# Side-chain edits in a nanobody designed against ThiS

The target was the bacterial sulfur carrier protein ThiS.

Target sequence: MVCVKVNGRQETLPENYTITQLLSQKELDASYVVVQLNFEIIERSLLSETILNEGDQLEILKFLGGG

Starting nanobody, numbered sequentially along the chain: EVQLVESGGRLVRTGGSLRLSCAASGDTSNVRLVGWFRQAPGKEREVVAEIILRFNPPWHADFVKGRFTISRDNAKNTVYLQMNSLKPEDTAVYYCAAADDDVDDPEYTHWGQGTQVTVSS

Every structure and binding effect described here was predicted by computation rather than measured.

Variant 1. Leu33Lys/Tyr108Arg changed two binder residues, in CDR1 and CDR3, that both rested against target Leu64. The pair was predicted to render the binder far less sticky than the starting design, which remained the running best. No reliable bound structure emerged. Two positive charges probably made poor neighbours for a leucine side chain, which offers them no polar partner.

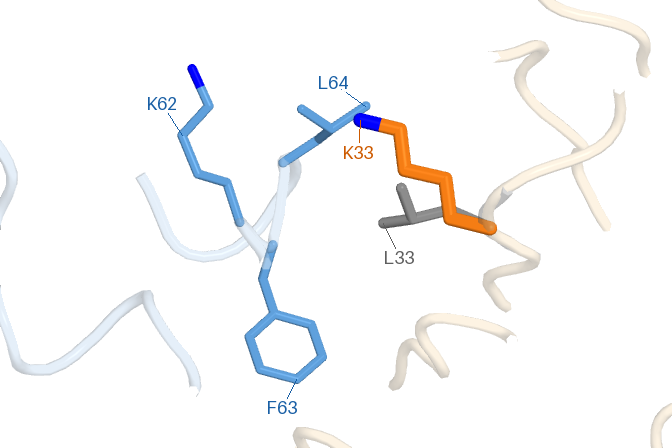
Leu33Lys laid onto the earlier pose, with the old side chain gray, the new one orange, and target Lys62, Phe63 and Leu64 blue. These views use one predicted model apiece and draw its polar contacts as dashes; the text counts only contacts that most of the models share.

Variant 2. Ile52Tyr/Trp59Ser altered CDR2, where Ile52 lay against target Leu61 and Phe63, and Trp59 against target Tyr32, Phe63 and Gly66. In summary, the prediction was a setback. The binder could not be placed with confidence. Tyrosine may have crowded one side of target Phe63 while serine left another uncovered, though the two effects were not separated.

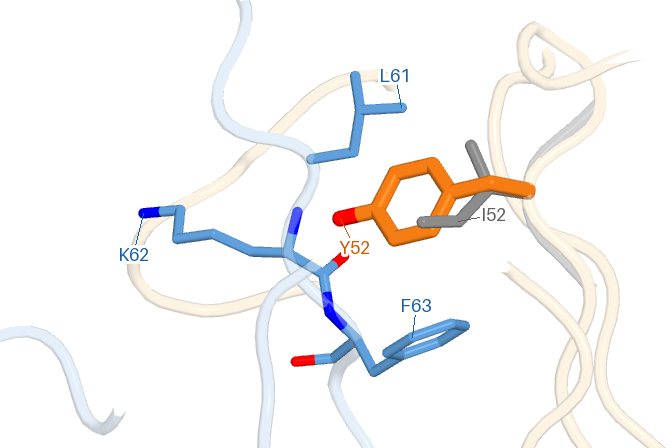
Ile52Tyr superimposed on the earlier pose, beside target Leu61, Lys62 and Phe63.

Variant 3. Arg54Lys replaced a CDR2 arginine that leaned on target Glu59 and formed a salt bridge with it. The edit was expected to leave the complex about as strong as before, and was not kept. Lys54 only grazed target Gln36, and binder Glu50 lost its hydrogen bond to the backbone of target Gly66. Apparently neither that bond nor the salt bridge was indispensable here.

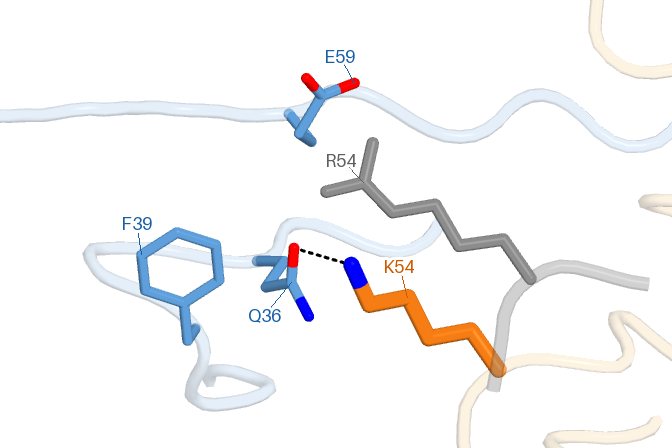
Arg54Lys with target Gln36, Phe39 and Glu59.

Variant 4. Pro57Phe put an aromatic ring at a CDR2 position that touched target Val34. This edit was expected to leave affinity essentially intact, and the running best stood. Phe57 reached target Val34, Ile41 and Phe63, and binder Ile52 and Phe55 gained hydrophobic contacts, while Arg54 lost its packing against target Glu59. Wider contact alone thus brought no clear predicted benefit.

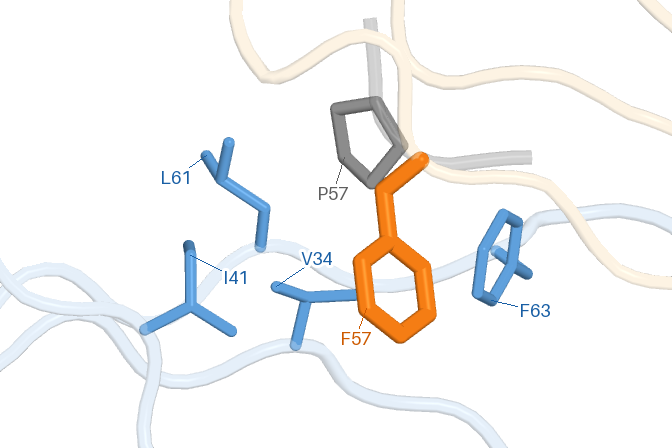
Pro57Phe among target Val34, Ile41, Leu61 and Phe63.

Variant 5. Ile52Val/Tyr108Ala shortened two binder side chains, the first in contact with target Leu61 and Phe63, the second with target Leu64. As modelled, the edits made the binder much less sticky toward ThiS. The bound arrangement was uncertain. Loss of nonpolar surface was a plausible cause, since valine lacks one carbon of isoleucine and alanine lacks the whole tyrosine ring.

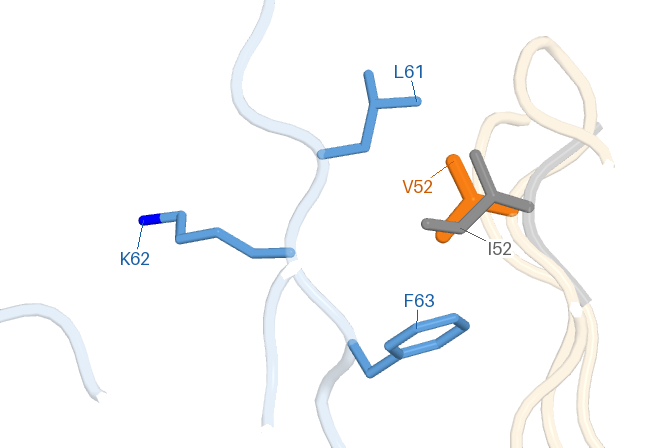
Ile52Val laid onto the earlier pose, near target Leu61, Lys62 and Phe63.

Variant 6. Leu33Phe/Trp59Tyr enlarged a binder residue beside target Leu64 and reduced the one covering target Tyr32, Phe63 and Gly66. The computed result amounted to a large setback. No dependable model of the complex was obtained. Both replacements could still offer nonpolar surface, which suggested that size and shape mattered at one or both positions.

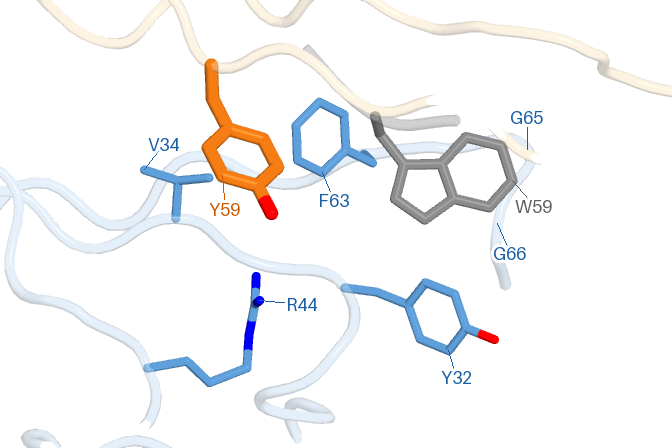
Trp59Tyr on the earlier pose, with target residues including Tyr32, Phe63, Gly65 and Gly66.

Variant 7. Arg54His exchanged the binder's salt-bridge partner for target Glu59 for a shorter, mostly uncharged ring. The edit was expected to weaken the complex. The position of His54 could not be established. Loss of the bridge alone seemed an insufficient reason, because variant 3 had lost it without penalty. Lysine, however, had preserved a positive charge and a flexible chain.

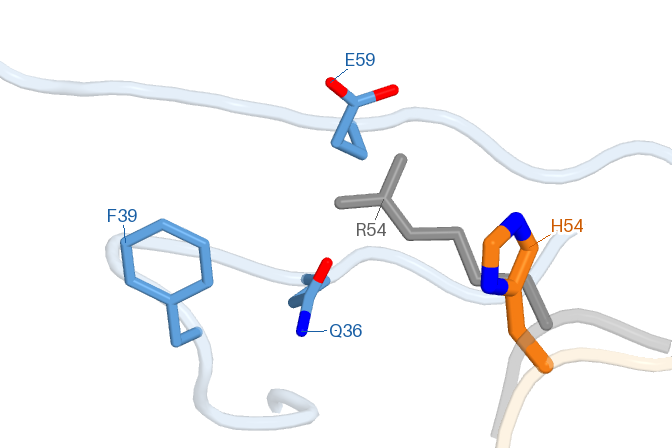
Arg54His superimposed on the earlier pose, with target Gln36, Phe39 and Glu59.

Variant 8. Pro106Trp/Tyr108Ile changed two CDR3 residues that both lay against target Leu64. These edits in the binder were expected to lower affinity. The modelling left the new contacts unresolved. Removing proline may have loosened the loop, or the redistributed bulk may have fitted poorly around the target's leucine.

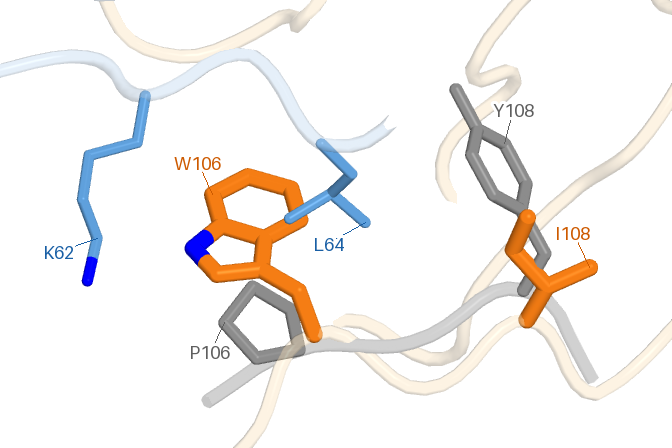
Pro106Trp/Tyr108Ile laid onto the earlier pose, beside target Lys62 and Leu64.

Variant 9. Arg54Gly/Ala99His removed the binder side chain paired with target Glu59 and enlarged a CDR3 alanine that just brushed target Leu64. In the prediction, this rendered the binder far less sticky. No convincing placement was found. Glycine gave up the positive charge and may have made CDR2 more mobile, while histidine may have lacked room. Either could have contributed.

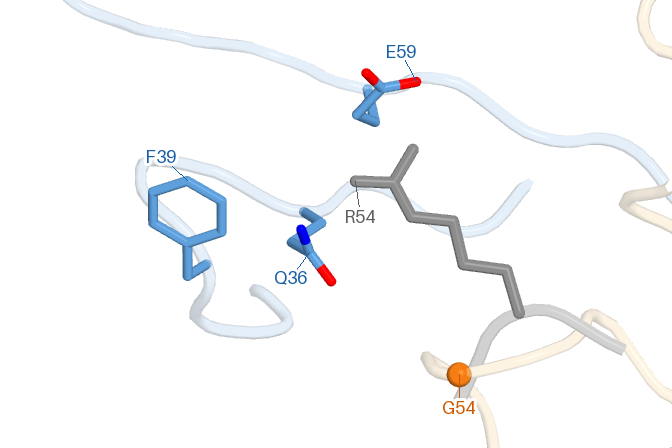
Arg54Gly with target Gln36, Phe39 and Glu59.

Variant 10. Leu33Ile/Arg54Ile placed isoleucine at binder positions that had contacted target Leu64 and Glu59, respectively. Taken together, the edits were a predicted setback. The geometry of the complex remained in doubt. As in variants 7 and 9, position 54 had lost its charge, and branching nearer the backbone may also have disturbed the fit at position 33.

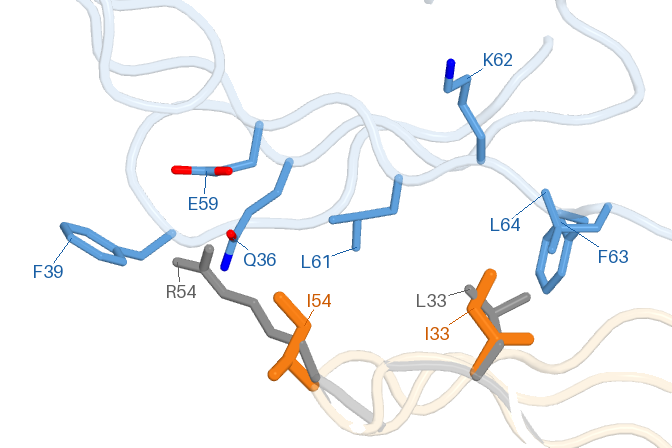
Leu33Ile/Arg54Ile on the earlier pose, with target residues including Gln36, Glu59, Phe63 and Leu64.

Variant 11. Pro57Leu/Tyr108Trp enlarged binder residues that touched target Val34 and Leu64, respectively. The pair was expected to leave the strength of the complex roughly unchanged, so the starting design was still the running best. Both new side chains kept those partners. Binder Ile52 gained target Val34 and Phe55 gained target Leu61, but Glu50 lost its bond to target Gly66 and Arg54 its packing against target Glu59. Tryptophan probably served because it preserved a broad aromatic face.

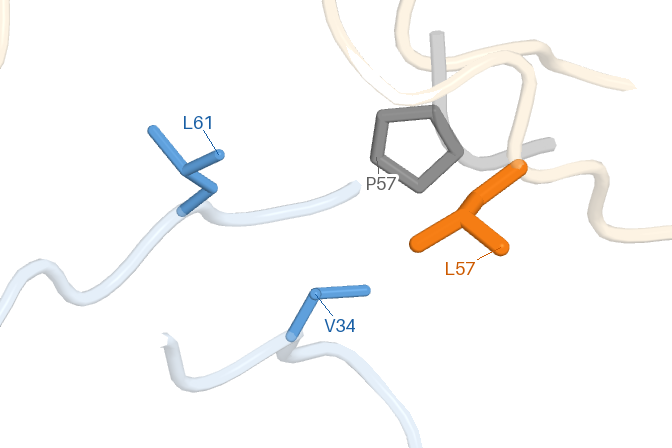
Pro57Leu beside target Val34 and Leu61.

Variant 12. Arg32Tyr/Pro57Lys replaced a CDR1 arginine that had no lasting target contact and the CDR2 proline beside target Val34. The edits were expected to raise affinity, and this variant became the running best. Binder Tyr32 formed a hydrogen bond to the backbone of target Lys62, and Lys57 lay against target Val34 and Ile41, presumably through its hydrocarbon stem. Binder Ile52 and Phe55 gained hydrophobic contacts, while Glu50 lost its bond to target Gly66. Similar shifts had accompanied neutral variants, making the new hydrogen bond an attractive explanation, but neither edit was tested alone.

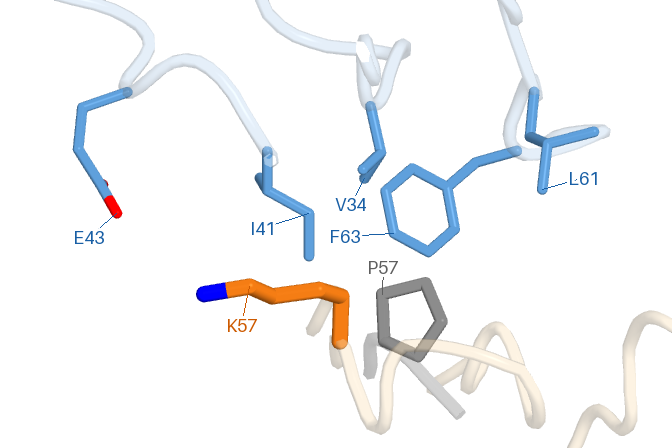
Pro57Lys with target Val34, Ile41, Glu43, Leu61 and Phe63.

Variant 13. Arg54Lys was applied to the new running best, in which binder Arg54 only skimmed target Gln36 and Glu59. Here the edit was predicted to render the binder stickier, and it was carried forward. Lys54 settled against target Glu59 and formed a salt bridge. Binder Tyr32 gained contact with target Leu61, while Lys57 lost target Ile41. The same edit had been neutral in variant 3, so the intervening edits had probably shifted the local geometry to suit lysine.

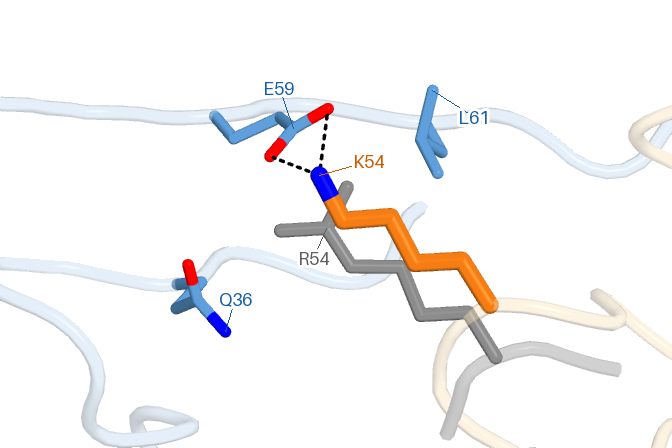
Arg54Lys with target Gln36, Glu59 and Leu61.

Variant 14. Pro58Ala/Val103Asp changed a CDR2 proline in glancing contact with target Phe63 and a CDR3 valine resting on target Arg9. The overall prediction was an improvement, and both edits joined the running best. Ala58 remained marginal, Asp103 made no persistent target contact, and binder Ile52 gained target Lys62. These contacts did not clearly explain the result, and no salt bridge appeared between Asp103 and target Arg9.

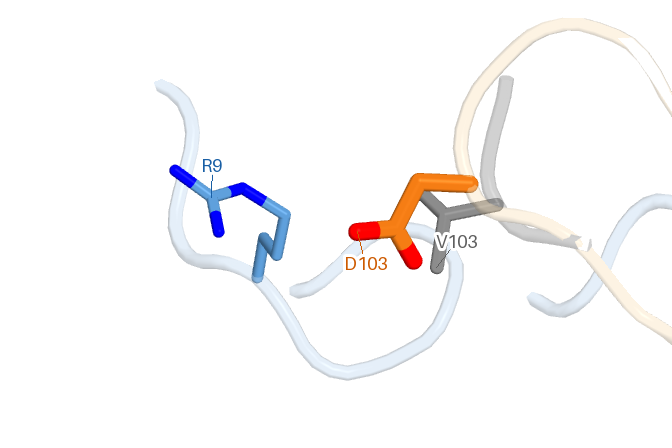
Val103Asp and target Arg9.

Variant 15. Phe55Ser/Ala58Leu altered CDR2, where Phe55 spanned target Val34, Gln36, Ile41, Glu59 and Leu61, and Ala58 scarcely reached target Phe63. The pair was expected to weaken the complex greatly, and was not kept. No trustworthy bound structure resulted. A small polar serine probably could not cover the patch beneath the ring, although crowding by leucine could not be excluded.

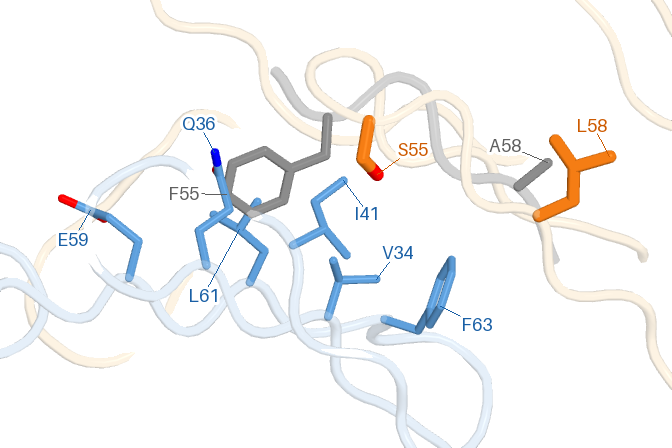
Phe55Ser/Ala58Leu with target Val34, Gln36, Ile41, Glu59, Leu61 and Phe63.

Variant 16. Tyr32Phe/Asp101Glu removed the hydroxyl from the binder tyrosine that touched target Leu61 and bonded to the backbone of target Lys62. It also lengthened an acidic CDR3 residue near target Glu59. The edits were expected to lower affinity, and the running best stood. Phe32 made only faint contact with those partners, and Glu101 remained near the like charge. The lost hydrogen bond was a likely cause, though altered repulsion may have contributed.

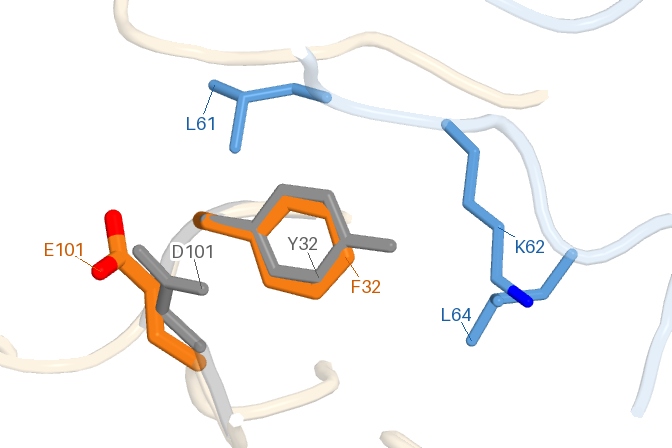
Tyr32Phe/Asp101Glu with target Leu61, Lys62 and Leu64.

Variant 17. Lys54Arg/Ala58Pro restored two of the binder's starting residues. Lys54 had lain against target Glu59 in a salt bridge, and Ala58 had lightly touched target Phe63. As computed, the pair made the binder less sticky, and it was not kept. Arg54 retained the bridge without the close packing, and Pro58 stayed marginal. Binder Ile52 lost target Lys62, and Phe55 lost target Glu59. Together with variant 13, this suggested that fit mattered here as well as charge.

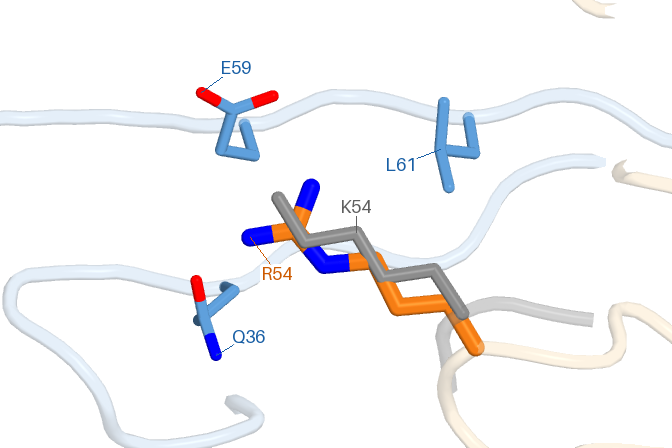
Lys54Arg with target Gln36, Glu59 and Leu61.

The best design overall was variant 14, which carried Arg32Tyr/Arg54Lys/Pro57Lys/Pro58Ala/Val103Asp. It was predicted to bind far better than the starting design, and its interface was modelled with moderate confidence.

Final sequence: EVQLVESGGRLVRTGGSLRLSCAASGDTSNVYLVGWFRQAPGKEREVVAEIILKFNKAWHADFVKGRFTISRDNAKNTVYLQMNSLKPEDTAVYYCAAADDDDDDPEYTHWGQGTQVTVSS

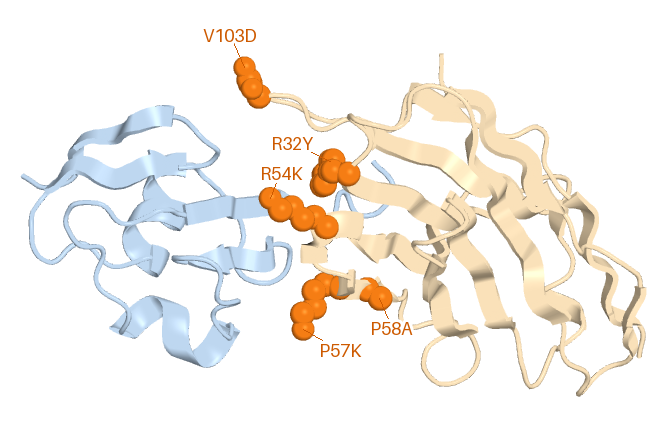
The whole final complex, with the target pale blue, the binder pale orange, and side chains that differ from the start as orange spheres.

The predictions favored a binder that covered the hydrophobic strand residues Val34 and Leu61 of ThiS, and its loop residues Phe63 and Leu64, with closely fitted side chains. CDR2 supplied much of this cover through aliphatic Ile52 and aromatic Phe55 and Trp59. Target Leu64 was met by binder Leu33 and an aromatic residue at 108, either tyrosine or tryptophan. These preferences came from paired edits, so individual contributions remained uncertain.

The favored polar groups on the binder were a tyrosine at 32, bonded to the backbone of target Lys62, and a positive residue at 54 facing target Glu59, preferably lysine once Tyr32 and Lys57 were present. Binder Glu50, which bonded to the backbone of target Leu64 and Gly65, and framework Val47, beside Gly65, were never varied. Position 57 accepted varied side chains that kept contact with target Val34, and Ala58 and Asp103 were favored as a pair for unclear reasons.

The predictions disfavored variants that placed positive charges around target Leu64, removed the charge at binder position 54, shrank the aromatic residues at 55, 59 or 108, or reshaped Leu33 or Ile52.